The target was an AbrB/MazE/SpoVT family DNA-binding domain-containing protein from Hyphomicrobiales.

Target sequence: MMRIRSARPVLQAPSPRGFRTRAKFNIQVTDDLMICDCTLVEAPDGRVILYGPGREGNSLSVSPETRREIVEMALAAVEMKHAAAAI

Starting antibody Fv, numbered sequentially along each chain: VH: EVQLVQSGAEVKKPGESLKISCKGSGYNITNLWIGWVRQMPGKGLEWMGDIDLDNSKTTYSEKFKVQVTISADKSISTAYLQWSSLKASDTAMYYCARTFYNVLTKTRIFQFYWGQGTLVTVSS VL: DIVMTQTPLSLSVTPGQPASISCRSSQSLVDSYGKSYVHWYLQKPGQSPQLLIYKNSNQAYGVPDRFSGSGSGTDFTLKISRVEAEDVGVYYCSQSLNDRGTFGQGTKVEIK

In silico complex, binder last:
């Protein structure tokens, strides 16, 4: 079962063009396969973009359904971890 | 730092008005949704409604739609729950909670952080 | 409103033994992508509720592995593989299909 690992919030101001990094995390795809160093970025229009490792925008390709699930799980992990740290 | 802080306990008489608060702190994020949940003495949890602090969009449970008003002040990250005329049956613990919002599906899904609660006692 | 019915309403468990709590919804909680919008909370004595499981099977941050959720359609189960003293309290299932939440009536878990 796919899981989000090592999620951490990014507490940075948006870029000059309005893009904001929301989270950095790893994706445990299976017990034997992890994709490290993934990033969620919020665009100025509120869309959330999933990036895989590296500087290029095409290092990770997933179906629209899987992308939606990864984004939700990563945002949930970050929000819950941030709330726990505040306590 | 506590993420949600609710206003203190209230002792009121029937017919009085009341506005209780839930202040968020310790973060700067978009899409902050606050839900309100009632727990009557010895009873279970009841969802009352929620509000988007950014634009004050509000959704109410049908049961509570005409009984309370949910509002917000974005400038101080605060949500409010308000009665115009309290009844003895409004005696309960009231929780606010952050509701997780999925920006891709634009849906509110679950409450992941809960305030400490505000006890409201209404007695004649 | 979608009605959530929990069974049992009260459960007395010997420490170290498993526990299972059922939740049944008045209509399917499955979306068009096959995902179930059922969640589980624990309210320990004198405390605010805390999230345990979201969307049927996902553990919330910091929740021990002994808590697991399963089920489909209208029938859902929370399992505690080995009950510990800190697990006492009232467990609630809830649903959030269509942005309008409802809770089950609660299951009180006590230690024998």
């Amino acid at each position: 079962m796919m899981r989000i690992r090592s999620a951490r919030p990014v507490l940075q101001a948006p870029s000059p063009r309005g893009f904001r990094t929301r989270a950095k995390f790893n994706i445990q795809v299976t017990d034997d396969l992890m994709i490290c160093d993934c990033t969620l970025v919020e665009a100025p229009d509120g869309r959330v973009i999933l990036y895989g490792p590296g500087r290029e925008g095409n290092s990770l390709s997933v179906s629209p359904e899987t992308r939606r699930e990864i984004v939700e799980m990563a945002l949930a992990a970050v929000e819950m971890k941030h709330a726990a740290a505040a306590i | 730092e506590v993420q949600l802080v609710q206003s203190g306990a209230e002792v009121k008489k029937p017919g009085e008005s009341l506005k209780i608060s839930c202040k968020g702190s310790g973060y700067n994020i978009t899409n902050l949704w606050i839900g309100w949940v009632r727990q009557m003495p010895g009873k279970g949890l009841e969802w009352m409604g929620d509000i988007d602090l950014d634009n004050s969009k509000t959704t109410y449970s049908e049961k509570f739609k005409v009984q309370v008003t949910i509002s917000a002040d974005k400038s101080i990250s605060t949500a409010y729950l308000q009665w115009s005329s309290l009844k003895a049956s409004d005696t309960a613990m009231y929780y606010c909670a952050r509701t997780f919002y999925n920006v891709l599906t634009k849906t509110r899904i679950f409450q992941f952080y809960w305030g400490q609660g505000t006890l409201v006692t209404v007695s004649s | 409103d979608i009605v959530m019915t929990q069974t049992p309403l009260s459960l007395s468990v010997t420490p170290g033994q498993p526990a299972s709590i059922s939740c049944r919804s008045s209509q399917s909680l499955v979306d068009s992508y096959g995902k179930s919008y059922v969640h589980w909370y624990l309210q320990k004595p004198g405390q605010s509720p805390q999230l345990l499981i979201y969307k049927n099977s996902n553990q919330a941050y910091g929740v021990p592995d002994r808590f697991s959720g399963s089920g489909s359609g209208t029938d859902f189960t929370l399992k505690i593989s080995r009950v510990e003293a800190e697990d006492v309290g009232v467990y609630y299932c809830s649903q959030s299909l269509n942005d309008r939440g409802t809770f089950g009536q609660g299951t009180k878990v006590e230690i024998k």

All structures and binding changes described here were computed by a predictive model, not measured.

The first mutant, VH N28->S, came out ahead of the starting design in the prediction. In CDR-H1, the asparagine had made no consistent contact, whereas the shorter serine hydrogen-bonded to E79 on a target helix. A hydroxyl is a good partner for a carboxylate, which may explain the gain. Nearby, VH Y27 gained contacts with target P9 and R22, and VH Q3 with target A86, while VH T105 left target R68. This mutant became the parent sequence.

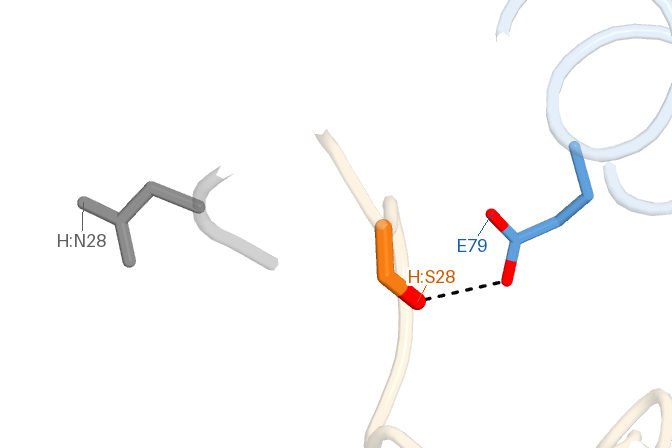
VH N28->S beside target E79, with the old binder laid onto the new pose, the old side chain in gray, the new one in orange and the target residue in blue. In every panel, a dashed line is a polar contact in that particular model; the text goes by what most predictions agree on, which may be fewer bonds.

VH F100->L, in CDR-H3, was predicted to diminish binding sharply. The phenylalanine had lain across target E72, L75, A76 and E79, spanning successive helical turns. Leucine kept the other contacts but no longer reached E72, and a salt bridge between VL D65 and target R3 also disappeared. Both side chains are hydrophobic, so the breadth of the ring was probably what mattered.

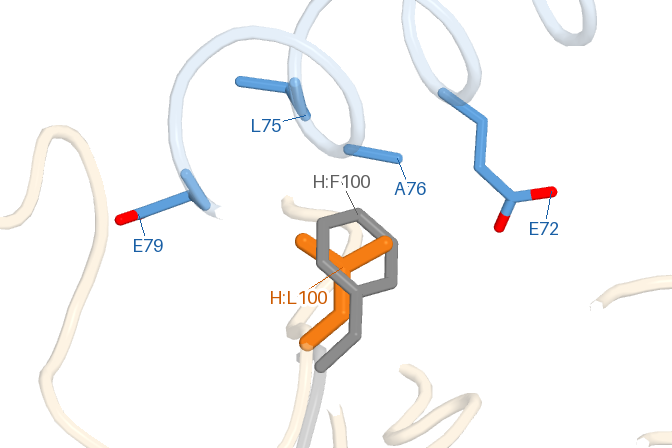
VH F100->L with target E72, L75, A76 and E79.

VL K55->H made a much poorer predicted binder. This CDR-L2 lysine had rested against target E72 and formed a salt bridge with it. With histidine, the model could not place the antibody reliably. Histidine is shorter and mostly uncharged at neutral pH, making it an unlikely substitute in that ion pair.

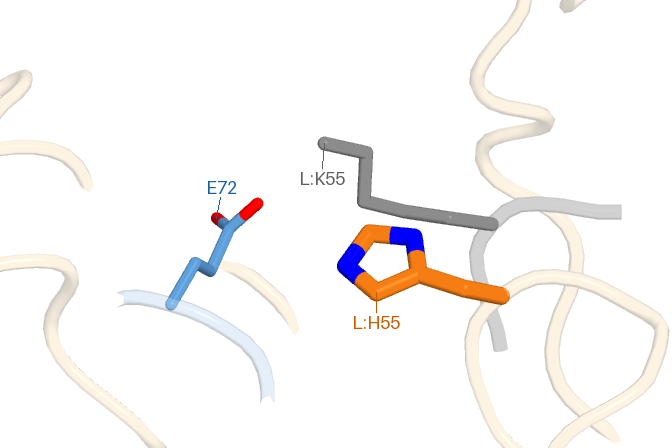
VL K55->H with target E72.

VH N102->R fell behind the parent sequence in the prediction. The CDR-H3 asparagine had fitted against target E72 and hydrogen-bonded to it, but arginine only grazed that residue, and VH L104 lost its hold on target R68 and V71. A positive charge near a glutamate can look attractive, yet this site seemed to suit a compact hydrogen-bonding group better.

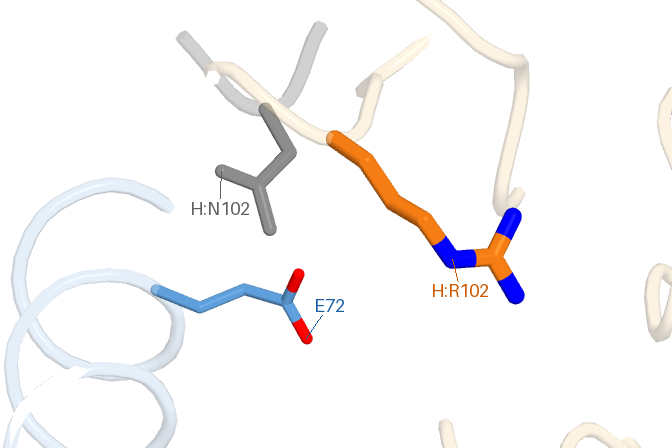
VH N102->R with target E72.

Back in CDR-H1, VH T30->K was predicted to diminish binding. Threonine's hydrogen bond to target E79 gave way to a salt bridge from lysine to target E42. Meanwhile VH Y27 lost its contacts with target P9, L11 and R22. The new ion pair apparently did not compensate for unsettling the rest of the loop.

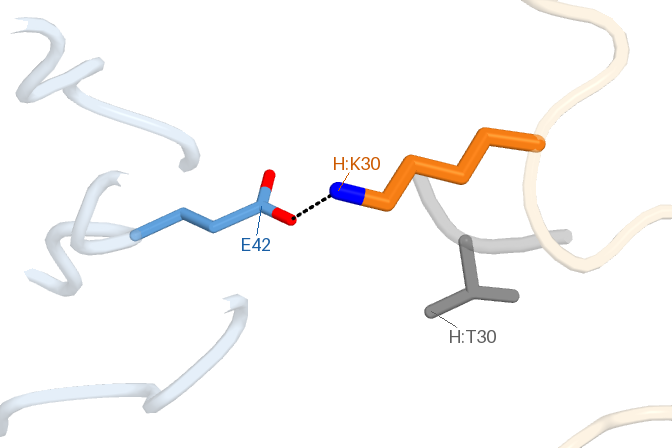
VH T30->K with target E42, the old binder overlaid on the new pose.

The CDR-H3 mutation VH F112->L gave a poorer predicted binder. Phenylalanine had packed against target E79 and M80, and leucine touched these as well as A76. However, VH I29 lost its backbone hydrogen bonds to target R22 and E79 and its contact with V78. The local contacts did not explain the decline, so the cost may have arisen in CDR-H1.

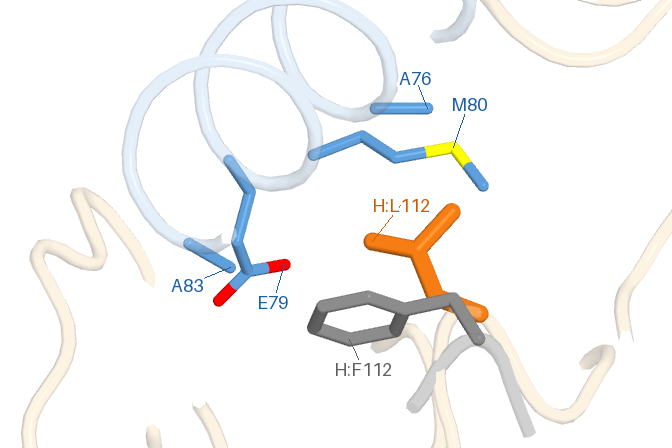
VH F112->L with target A76, E79, M80 and A83.

With VH I29->F, the design came out behind in the prediction. Isoleucine had nestled among target R22, L75, V78 and E79 while its backbone hydrogen-bonded to R22 and E79. Phenylalanine retained only the packing against R22 and L75 and the backbone bond to E79, and the bond from VH S28 to target E79 was lost. The ring was probably too bulky for the space that isoleucine filled.

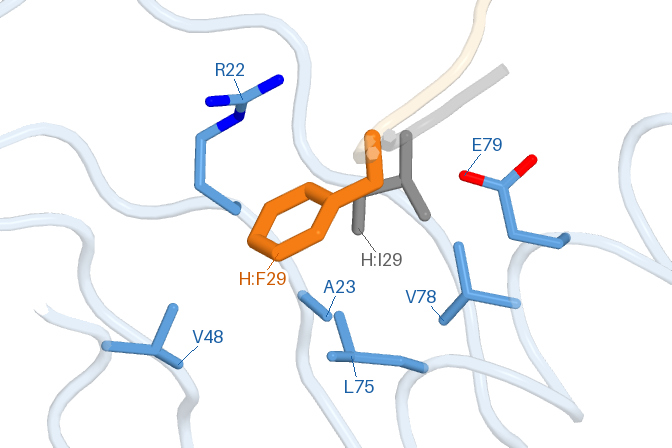
VH I29->F with target R22, A23, V48, L75, V78 and E79.

VH F112->N was predicted to diminish binding greatly. The parent's ring had covered target E79 and M80, but with asparagine no dependable arrangement of the complex emerged. Since leucine had done less harm here, the position appeared to need a hydrophobic side chain, preferably a large aromatic one, against the target's methionine.

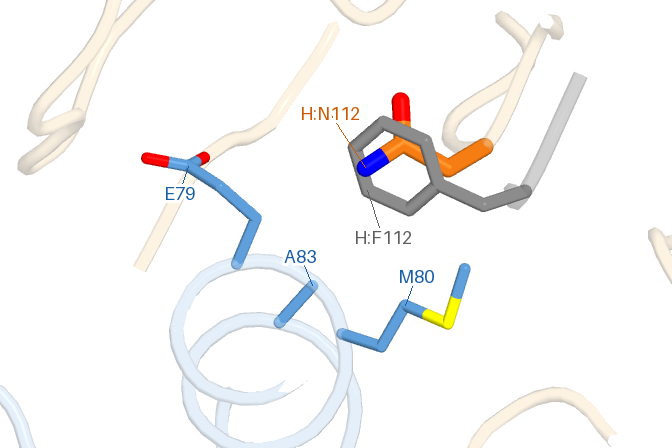
VH F112->N with target E79, M80 and A83.

At the base of CDR-H3, VH R98->G landed far behind in the prediction. Arginine had formed a salt bridge with target E79, and the glycine mutant's position on the target was uncertain. Glycine removes the charge and also loosens the backbone, and either effect could have contributed.

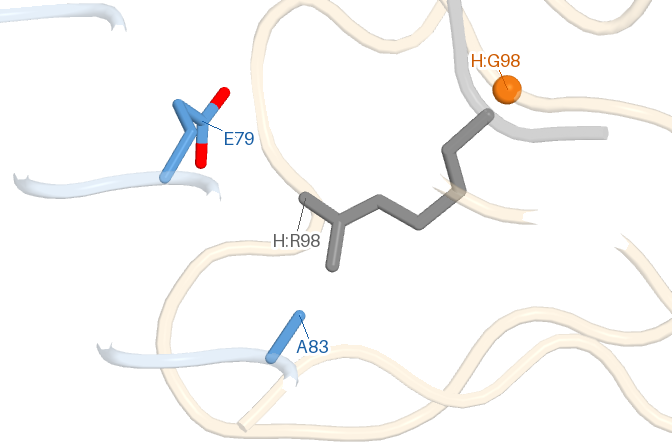
VH R98->G with target E79 and A83, the mutant overlaid on the earlier design's pose.

VH I29->N was a poorer predicted binder than the parent sequence. Isoleucine's packing and backbone bonds around target R22, L75, V78 and E79 vanished, leaving asparagine just brushing target R20. VH Y27 also lost target P9 and R22. Together with the phenylalanine mutant, this suggested that the site needed both nonpolar character and a suitable shape.

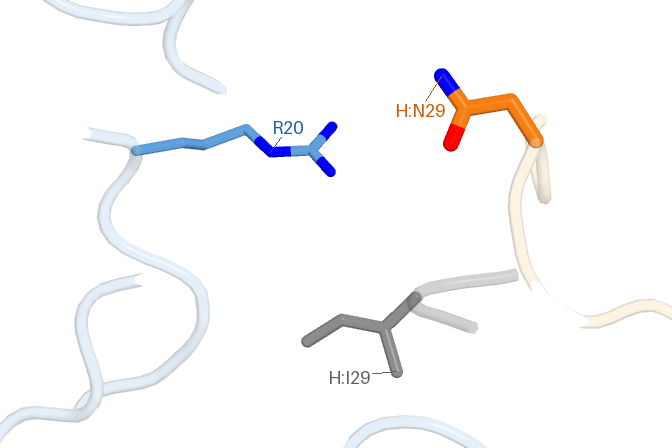
VH I29->N with target R20, the old binder overlaid on the new pose.

VH N31->R, also in CDR-H1, was predicted to boost binding. Asparagine had had no regular partner, and arginine made only glancing contact with target E79, while VH E1 lost its contact with target A86. Longer-range attraction to the glutamate was possible, but the contacts did not account for the gain. The mutation joined VH N28->S in the parent sequence.

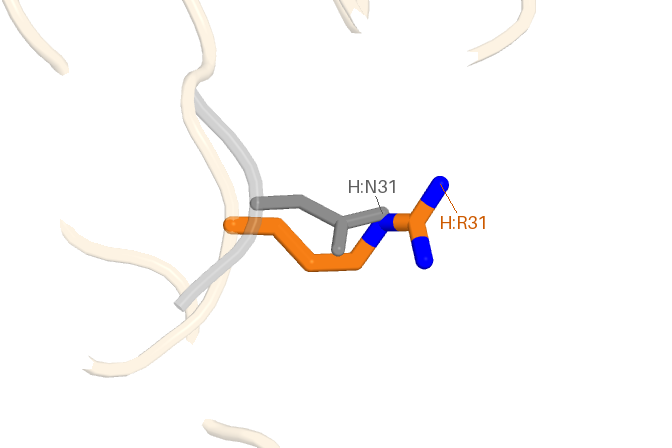
VH N31->R, with no target residue close enough to be drawn.

VH F100->L, tried on this updated parent sequence, again came out far behind in the prediction. Phenylalanine had still spanned target E72, L75, A76 and E79, and this time leucine left the model without a trustworthy binding mode. The added arginine in CDR-H1 evidently had not made the ring dispensable.

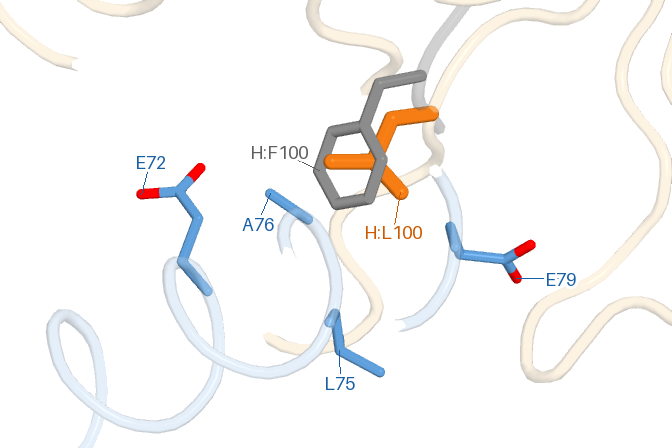
VH F100->L in the updated parent sequence, with target E72, L75, A76 and E79.

The framework mutation VL Y54->M produced a much poorer predicted binder. Tyrosine had pressed against target A76 and M80, whereas the methionine mutant could not be positioned with confidence. A flexible chain may have been a poor replacement for a flat, rigid surface against this nonpolar patch.

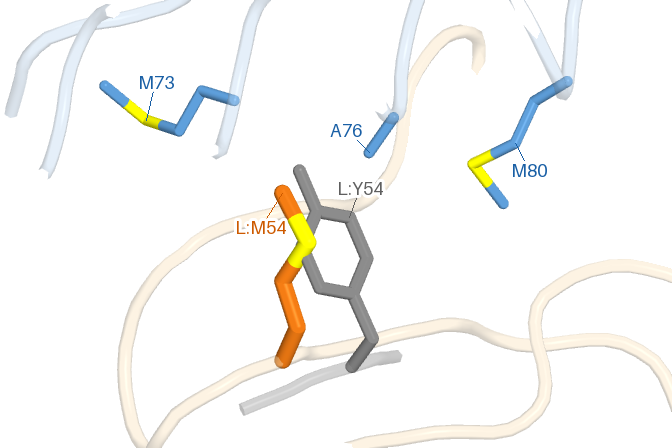
VL Y54->M with target M73, A76 and M80.

VH F110->P, in CDR-H3, steeply diminished predicted binding. Phenylalanine had only skimmed target A76 and M80, yet with proline the modelled complex became unreliable. Such light contacts hardly explained so large a loss. Proline may have distorted the loop, or the ring may have supported the antibody's own structure.

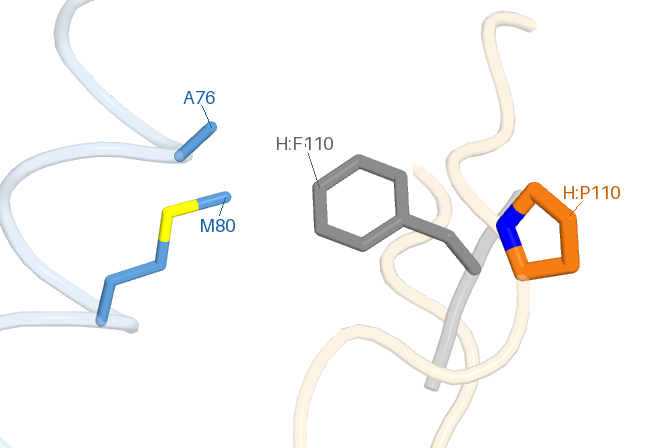
VH F110->P with target A76 and M80.

VH V103->P, in the same loop, yielded a better predicted binder. Valine had sat at the edge of contact with target V48 and L75, while proline settled against L75. Its compact ring probably fitted this hydrophobic spot more closely, and may have steadied a bend that the loop already adopted. The mutation was kept.

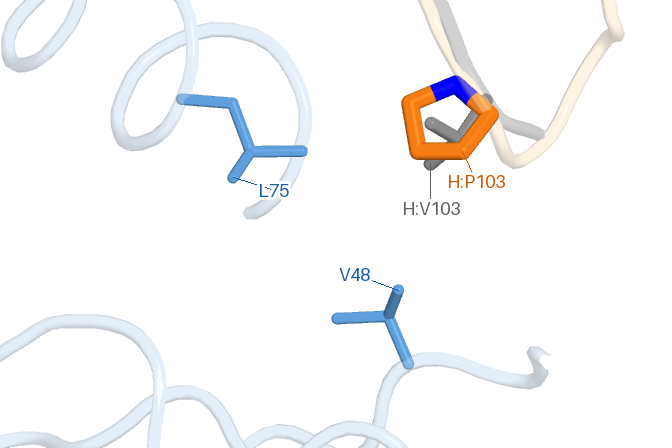
VH V103->P with target V48 and L75.

The best design overall carried VH N28->S + VH N31->R + VH V103->P. It came out far ahead of the starting design in the prediction, with a confidently modelled interface.

Final sequence: VH: EVQLVQSGAEVKKPGESLKISCKGSGYSITRLWIGWVRQMPGKGLEWMGDIDLDNSKTTYSEKFKVQVTISADKSISTAYLQWSSLKASDTAMYYCARTFYNPLTKTRIFQFYWGQGTLVTVSS VL: DIVMTQTPLSLSVTPGQPASISCRSSQSLVDSYGKSYVHWYLQKPGQSPQLLIYKNSNQAYGVPDRFSGSGSGTDFTLKISRVEAEDVGVYYCSQSLNDRGTFGQGTKVEIK

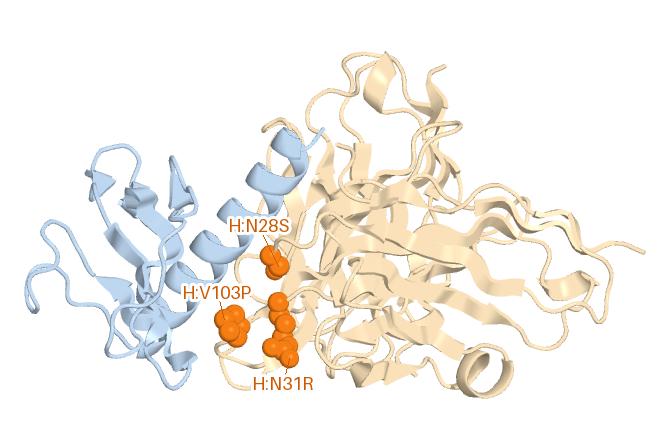
The whole final complex, with the target in pale blue, the binder in pale orange and the side chains that differ from the start as orange spheres.

Taken together, the predictions favored a binder that followed the target's helical stretch from R68 to A84, pairing with its glutamates and covering its nonpolar surface. Target E79 was best met by a positive VH R98, small hydroxyl-bearing residues at VH 28 and 30, and the backbone of VH I29. Target E72 suited a long, positive VL K55 and a compact, polar VH N102, while VL K35 paired with target E69. Arginine was also preferred at VH 31, for reasons that remained unclear.

Over target L75, A76, V78 and M80, the predictions favored aromatic rings at VH F100, VH F112 and VL Y54, a branched aliphatic side chain at VH I29, and proline at VH 103. They argued against replacing those rings with nonaromatic side chains, removing the charges at VH 98 or VL 55, and putting a bulky or polar residue at VH 29. Long, positive side chains at VH 30 or 102 and proline in place of VH F110 were also disfavored, even though the same kinds of residue improved predicted binding at other positions in those loops.